The target is the ribonuclease VapC from Betaproteobacteria, and the binder is a nanobody.

Target sequence: MGTSGKRPPSPRTRKTTAVARLWGGLRDGDLVVVDAAPLIYLLDDHPEFAPAFVGLFDLQADGKVQIAISTIAMAEVLAGPFKHGKDVLAKRYEKELANFEVVPVSQEIAVTAARLRASTGLRLPDAIQAATTLEVGAVALVTHDRDFSRLAGLRVILGEPGQHEARN

Starting nanobody: EVQLVESGGGVVQPGGSLRLSCVASRITIRRRSMAWYRQTPGNQRDWLATISGRGNTNYADSVKGRFTVSRDNAKNTVYLQMNSLRPEDTALYYCRDVRDDYWGQGTLVTVSS

Predicted starting complex, target first:
């Protein structure tokens, strides 16, 4: 019996019961990557699906959570307006998306995506989204696609209904 | 055992500058999002700045324009340059690995006459 068993705990955030939990279990200062579908839902104000994701974008607008997006997601978001000849809308969406960290598909991301695709069978665009999430050091990938949930070592957030979340 | 070790805290007069360092061991910070927080007694930790694995930076409104986060991956180190310091900046300053939620022990900054 020679040494005290007391060790100061690692620094921790004190929680108060009156403070609302952040969307998706995120903390102030977290970074997430968002794929195309939640971006489309937000920009189009989709009546059914936007509510599941709006809390994230409110946190980002308040400066509490940071968002990064792949240029692949940007391409997917802009394809709809361009297909319908709505160049002014496409330019507006591009400006909105530029408020996030826009991440090009680098050589490093491409190599990581190839490894993820080989080990998981993800389609290449999905593997690029996952690789982008790893490369920026984000805490999670935010998506509406359940196929990402099979990735080991990558947290996936599928959205939240309303003020109190249900688990996906 | 992963460790983040902050240093560079001290006593400084209002209007002064200070540079904090956060050195990581047992992980490489390359491809990691790193962040700085501060805490006063009895309060929650306040987020100050994040630098992504690719070097993009974001700041809380309270420090925007005064604080700069940067990284040197070769030295496995993240920095917080603090300028125009105010008494309200007195706090314990922490660095964090965002993805895996590793935290340092903190370095104390005191801004007083």
């Amino acid at each position: 019996m020679g040494t005290s068993g007391k060790r100061p705990p690692s620094p921790r955030t004190r929680k108060t019961t009156a403070v609302a939990r952040l969307w998706g279990g995120l903390r102030d200062g977290d970074l997430v990557v968002v794929d195309a579908a939640p971006l489309i839902y937000l920009l189009d104000d989709h009546p059914e699906f936007a509510p599941a994701f709006v809390g994230l974008f409110d946190l980002q607008a308040d400066g509490k959570v940071q968002i990064a997006i792949s240029t692949i997601a940007m391409a997917e978001v802009l394809a709809g307006p361009f297909k319908h000849g709505k160049d002014v809308l496409a330019k507006r969406y591009e400006k909105e998306l530029a408020n996030f960290e826009v991440v090009p598909v680098s050589q490093e991301i491409a190599v990581t995506a190839a490894r993820l695709r080989a080990s998981t069978g993800l389609r290449l665009p999905d593997a690029i989204q996952a690789a982008t999430t790893l490369e920026v050091g984000a805490v999670a990938l935010v998506t509406h696609d359940r196929d990402f949930s099979r990735l080991a070592g990558l947290r996936v957030i599928l959205g939240e209904p309303g003020q109190h979340e249900a688990r996906n | 055992e992963v460790q983040l070790v902050e240093s560079g805290g001290g006593v400084v007069q209002p209007g002064g500058s200070l540079r904090l360092s956060c050195v990581a061991s047992r992980i490489t910070i390359r491809r990691r999002s790193m962040a700085w927080y501060r805490q006063t007694p009895g309060n929650q930790r306040d987020w100050l700045a994040t630098i992504s694995g690719r070097g993009n930076t974001n700041y809380a409104d309270s420090v925007k324009g005064r604080f700069t986060v940067s990284r040197d991956n070769a030295k496995n180190t993240v920095y917080l340059q603090m300028n125009s310091l105010r008494p309200e900046d007195t706090a314990l300053y922490y660095c964090r690995d965002v993805r895996d939620d590793y935290w340092g022990q903190g370095t104390l900054v005191t801004v007083s006459s």

The site on the target includes a loop from R27 to D30, strands carrying Q66, E101 and V103, and a helix ending at E135 and V136, just before G137. It mixes acidic side chains, hydrophobic spots and accessible backbone.

All structures and binding effects here come from computation, and none has been measured. Numbering runs sequentially along each chain, without an antibody scheme. Every substitution is in the binder, and each round is compared with the reference, the best design so far.

## Round 1

Is a variant with N to V at position 56 and N to H at position 58 worth synthesizing for tighter binding? Likely yes: it is predicted to bind better, and becomes the reference.

Both positions lie in CDR2. V56 rests against the target's E101, as the asparagine did. H58 keeps the contact with the target's Q66 and adds a hydrogen bond to it. That bond may help, but the binder also shifts, and neither substitution is tested alone.

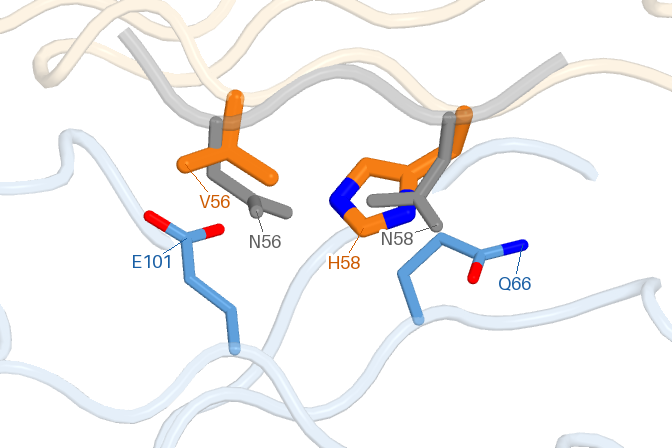
N to V at position 56 and N to H at position 58 near the target's Q66 and E101, with old side chains gray, new ones orange and target residues blue. Dashes in these pictures mark polar contacts in a single prediction; the text follows the consensus of the predictions, so the two can differ.

## Round 2

Following R to Y at position 31 and G to Y at position 53, how does the binder compare with the reference? It is predicted to bind far worse.

In CDR1, R31 touches the target's E108 and forms a salt bridge with E135. In CDR2, G53 bonds backbone to backbone with the target's V136. The variant has no reliable placement. Tyrosine removes the charge at 31 and may crowd the close approach at 53.

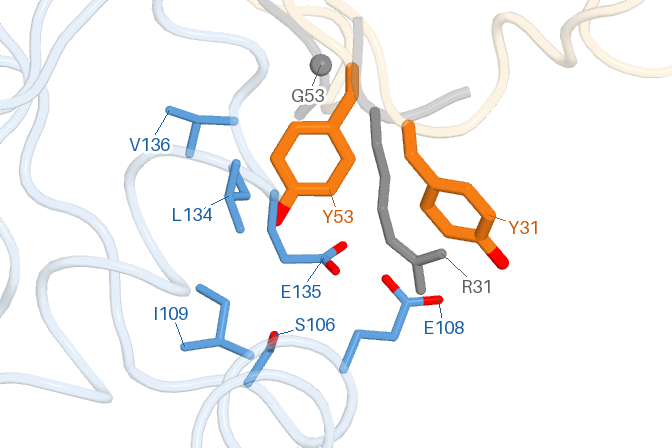
R to Y at position 31 and G to Y at position 53, with the target's E108, E135 and V136.

## Round 3

Do S to L at position 33 and V to N at position 56 reduce binding? Yes, sharply, in a prediction that finds no dependable complex.

S33 in CDR1 lies against the target's G137, and V56 against its E101. Since the starting design accommodates N56, suspicion falls on leucine, which may be too large beside the target's backbone.

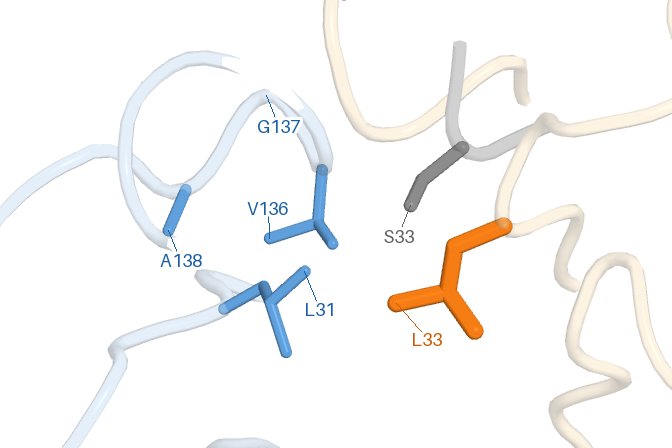
S to L at position 33, with the target's L31, V136 and G137.

## Round 4

Is binding diminished with R to F at position 31, R to P at position 96 and Y to H at position 102? Yes, predicted binding is greatly diminished, and the placement is uncertain.

Both arginines form salt bridges, R31 with the target's E135 and R96, in CDR3, with its D30. Neither replacement carries a charge, and proline also constrains the backbone. Y102 has no steady target contact, so the arginines are the likelier loss.

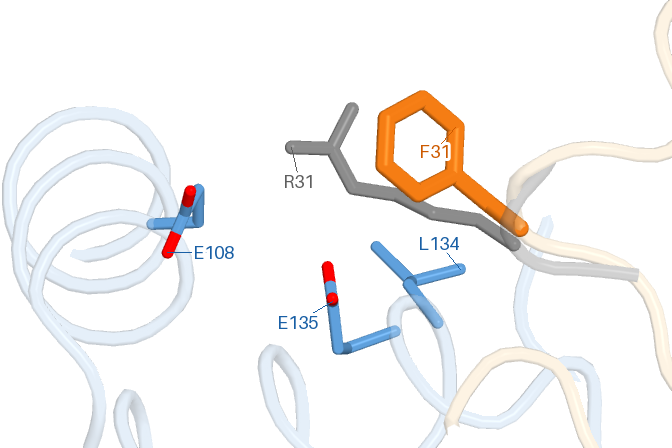
R to F at position 31, laid onto the earlier design's pose, near the target's E108, L134 and E135.

## Round 5

Do S to A at position 33 and R to L at position 54 tend to improve or spoil binding? They are predicted to improve it, and this variant becomes the reference.

A33 only grazes the target's L31, V136 and G137. In CDR2, L54 gives up the arginine's salt bridge with the target's E101, keeps its contacts with V103 and V136, and adds E135. The binder's R31 loses touch with E108. Leucine plausibly suits the two hydrophobic valines, though alanine may share the credit.

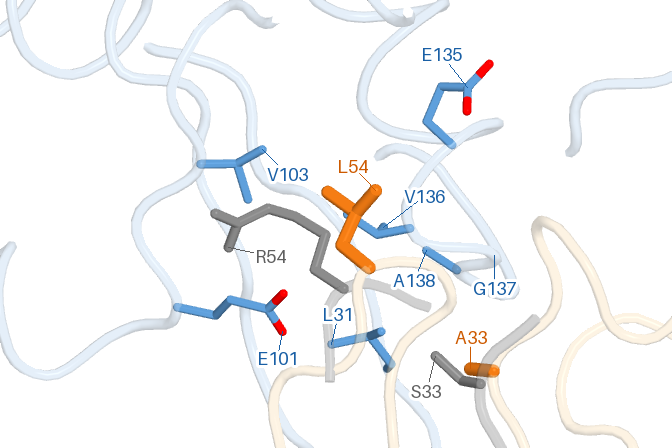
S to A at position 33 and R to L at position 54, with the target's V103, E135, V136 and G137.

## Round 6

Would R to Y at position 31 with L to F at position 54 be worth making? No, it is expected to bind far worse, with no trustworthy placement.

Tyrosine cannot keep R31's salt bridge to the target's E135. Phenylalanine is hydrophobic like leucine, but its rigid ring may fit poorly against the target's V103 and V136.

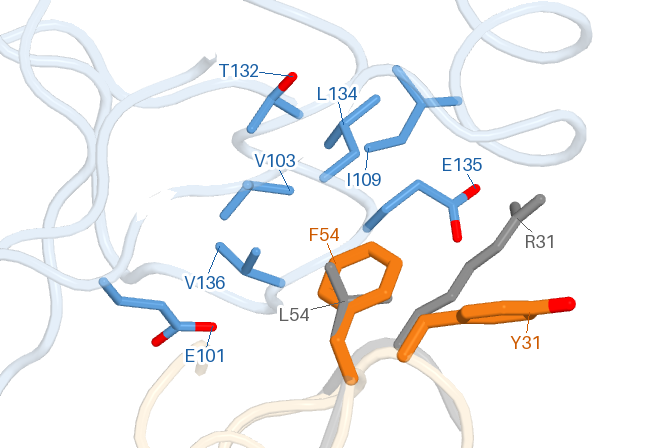
R to Y at position 31 and L to F at position 54, laid onto the earlier design's pose, near the target's V103, E135 and V136.

## Round 7

After T to S at position 50 and Y to H at position 102, how does the binder compare? Its predicted binding is far weaker.

T50 in CDR2 hydrogen-bonds to the backbone of the target's G29, whereas serine merely brushes it. Threonine's methyl group may hold the hydroxyl in position. Neither residue at 102 makes steady contact. Elsewhere, the binder's H58 loses a hydrogen bond it has in the reference, to the target's E101, while R31 gains a salt bridge with E108.

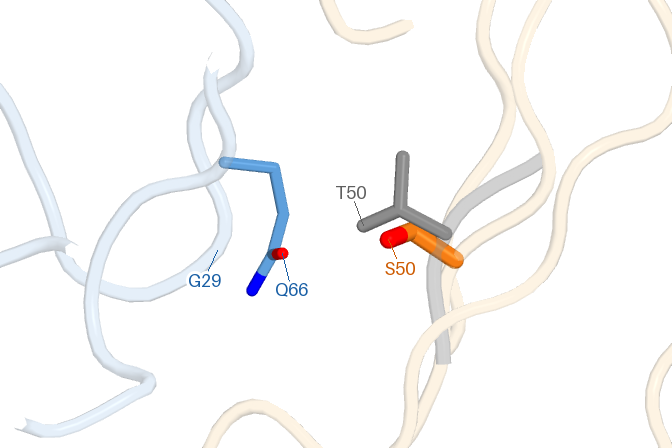
T to S at position 50, with the target's G29 and Q66.

## Round 8

Do S to T at position 52 and H to N at position 58 reduce binding? Yes, the computed loss is large.

T52 in CDR2 keeps serine's hydrogen bond to the target's E101 and adds contact with L31 and E101, while framework Y37 newly touches the target's V19. N58 still meets the target's Q66 but lacks histidine's hydrogen bonds to Q66 and E101. Those bonds may matter more than the added contact, or threonine may crowd its neighbors.

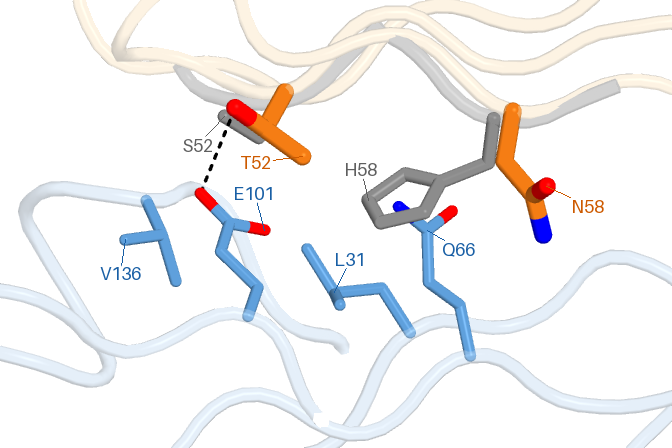
S to T at position 52 and H to N at position 58, with the target's L31, Q66 and E101.

## Round 9

Is binding diminished with R to T at position 31 and S to Y at position 52? Yes, severely, according to a prediction that cannot settle on a complex.

Threonine is short and neutral, so it cannot replace R31's salt bridge with the target's E135. Tyrosine keeps a hydroxyl but probably carries it too far out to repeat S52's bond with the target's E101.

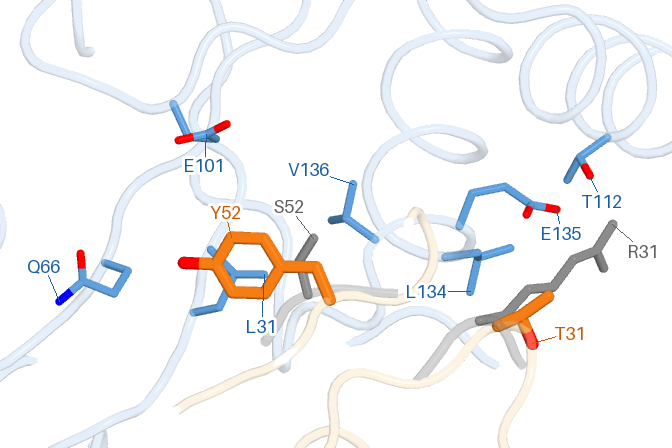
R to T at position 31 and S to Y at position 52, with the target's E101, E135 and V136.

## Round 10

Do R to T at position 96 and D to T at position 101 help or harm binding? They are predicted to harm it greatly, leaving the placement unresolved.

These CDR3 residues complement one target loop: R96 pairs with D30, and the binder's D101 with R27. Threonine at 96 removes a positive charge near the target's R27, but any relief seems outweighed by losing the salt bridges.

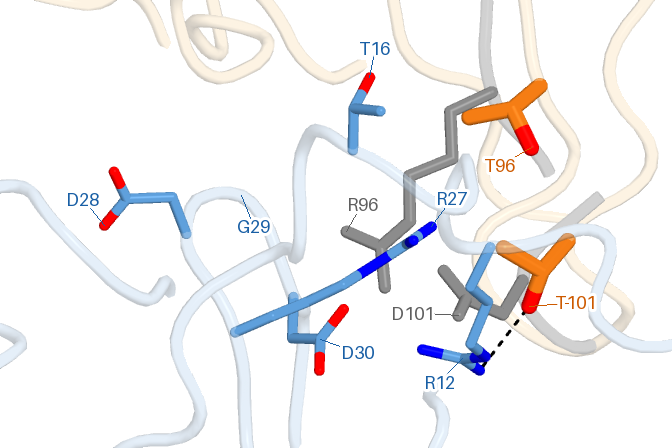
R to T at position 96 and D to T at position 101, with the target's R27 and D30.

## Round 11

Is R to Y at position 31 with V to K at position 56 worth synthesizing? No, it is predicted to bind worse.

The binder repositions. Y31 touches the target's E108 and E135 and hydrogen-bonds to E108, but the salt bridge is gone. K56 lies against the target's E101, as valine did, without forming a salt bridge. Because Y31 can be accommodated here, its partner substitutions probably contribute to the larger losses in rounds 2 and 6.

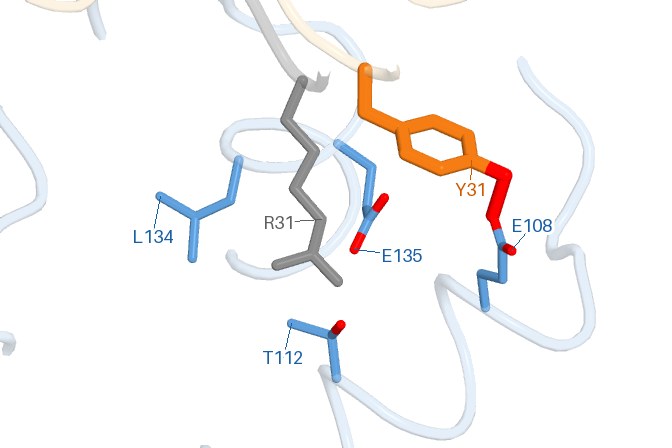
R to Y at position 31, with the target's E108, L134 and E135.

## Round 12

With V to L at position 56, H to P at position 58 and Y to R at position 102, how does the binder compare? It is expected to bind far worse, and no convincing complex emerges.

Proline cannot supply H58's hydrogen bonds to the target's Q66 and E101, and may distort the binder's strand. That seems a likelier cause than a larger residue at 56, beside E101, or a change at 102, which lacks steady contact.

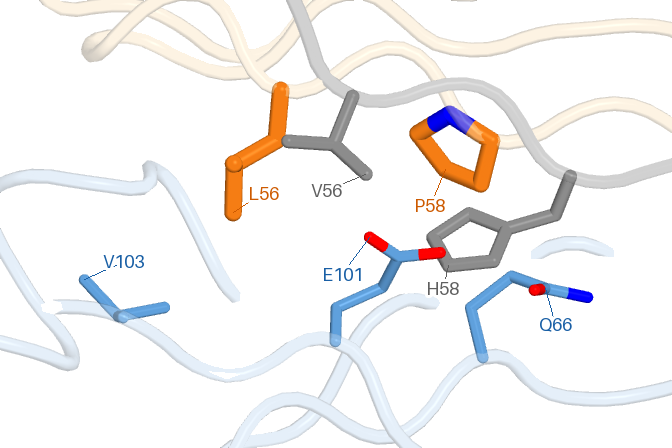
V to L at position 56 and H to P at position 58, with the target's Q66, E101 and V103.

## Round 13

Do G to F at position 53, R to Y at position 99 and D to Y at position 101 reduce binding? Yes, predicted binding drops steeply, with no reliable placement.

Phenylalanine may obstruct G53's backbone bond to the target's V136, and tyrosine at 101 cannot form a salt bridge with the target's R27. R99 in CDR3 only skims the target's G137, A138 and V139, so it has less to lose.

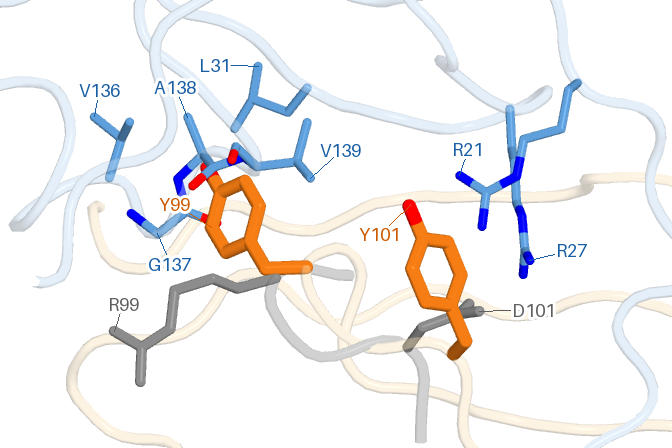
R to Y at position 99 and D to Y at position 101, laid onto the earlier design's pose, near the target's R27, A138 and V139.

## Round 14

Is binding diminished with A to R at position 33 and G to D at position 53? Yes, heavily so in the prediction, which leaves the binder's position in doubt.

A33 sits lightly by the target's G137, and G53 bonds to the backbone of V136. Larger, charged residues probably lack room here, and aspartate may also be repelled by this acidic surface.

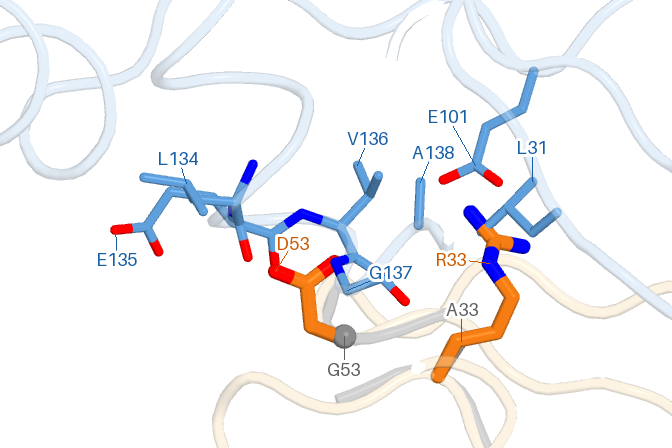
A to R at position 33 and G to D at position 53, laid onto the earlier design's pose, near the target's E135, V136 and G137.

## Round 15

Do L to Y at position 54, V to A at position 56 and R to K at position 96 improve or spoil binding? They are predicted to spoil it badly.

The binder moves. Y54 keeps the target's V103 but trades E135 and V136 for P104 and S106, while A56 still touches E101. K96 remains near the target's positive R27 yet loses the salt bridge to D30, suggesting that charge alone cannot replace arginine's reach and shape.

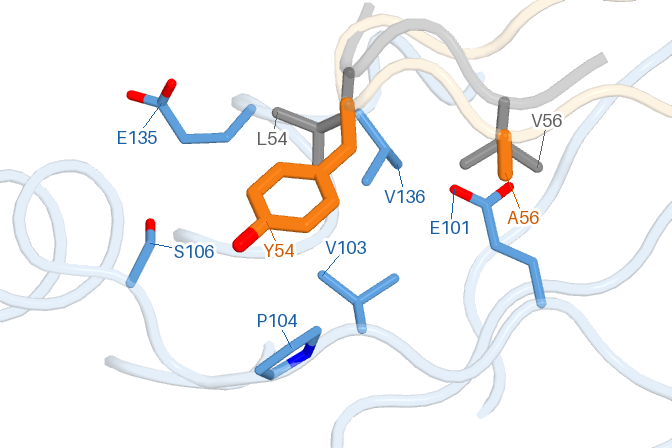
L to Y at position 54 and V to A at position 56, with the target's E101, V103, P104, S106 and V136.

## Round 16

Is a variant with T to A at position 57, V to P at position 98 and R to G at position 99 worth synthesizing? Likely yes: it is predicted to bind better, and becomes the reference.

Position 57 in CDR2 has no steady target contact before or after. In CDR3, V98 rests against the target's D30, whereas P98 only grazes D30 and V139. G99 keeps just the faint contact with V139. These local contacts do not explain the gain. Proline and glycine may reshape the loop: the binder resettles, R31 gains a salt bridge with the target's E108, and framework W103 meets the target's P8.

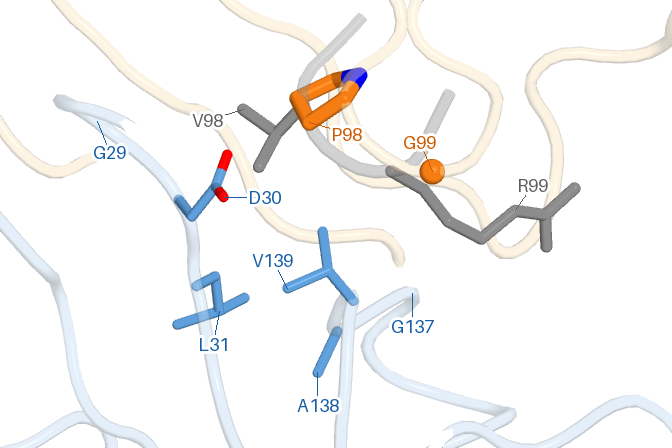
V to P at position 98 and R to G at position 99, with the target's D30, A138 and V139.

## What the target wants

The best design carries the substitutions of rounds 1, 5 and 16. It is predicted to bind far better than the starting nanobody, with a confidently modelled interface.

Final nanobody: EVQLVESGGGVVQPGGSLRLSCVASRITIRRRAMAWYRQTPGNQRDWLATISGLGVAHYADSVKGRFTVSRDNAKNTVYLQMNSLRPEDTALYYCRDPGDDYWGQGTLVTVSS

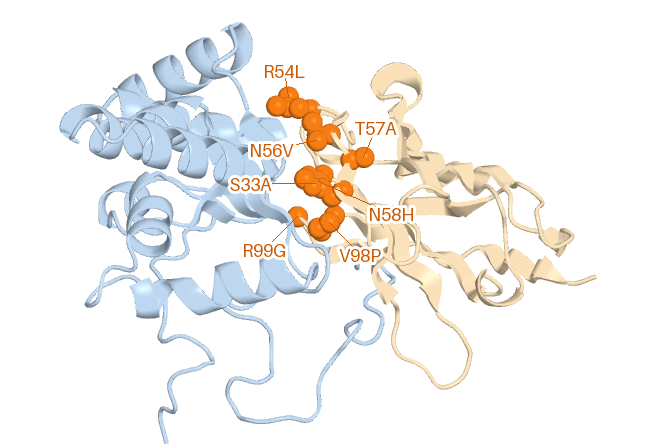
The whole final complex, with the target pale blue, the binder pale orange and side chains that differ from the start as orange spheres.

The predictions favor matching charges at both ends of the site. The binder's R30 and R31 pair with the target's E108, and R31 also with E135. Its R96 pairs with the target's D30, and its D101 with R7 and R27.

Between them, the predictions favor small residues at 33 and 53, where the binder's backbone bonds to the target's G137 and V136, and aliphatic ones at 54 and 56, with leucine against the target's V103 and V136 and valine against E101. The binder's T50 hydrogen-bonds to the target's G29, and S52 and H58 to its E101. Framework Y37 and W47 meet the target's loop around D28, though neither is varied. Proline and glycine at 98 and 99 fit without much direct contact.

The predictions argue against bulk at 33, 52 or 53, aromatic rings at 54, and removing the charges at 31, 96 or 101. Even conservative changes at 50 and 96 appear in much weaker predicted binders. Every round combines substitutions, so these preferences for single positions remain inferences.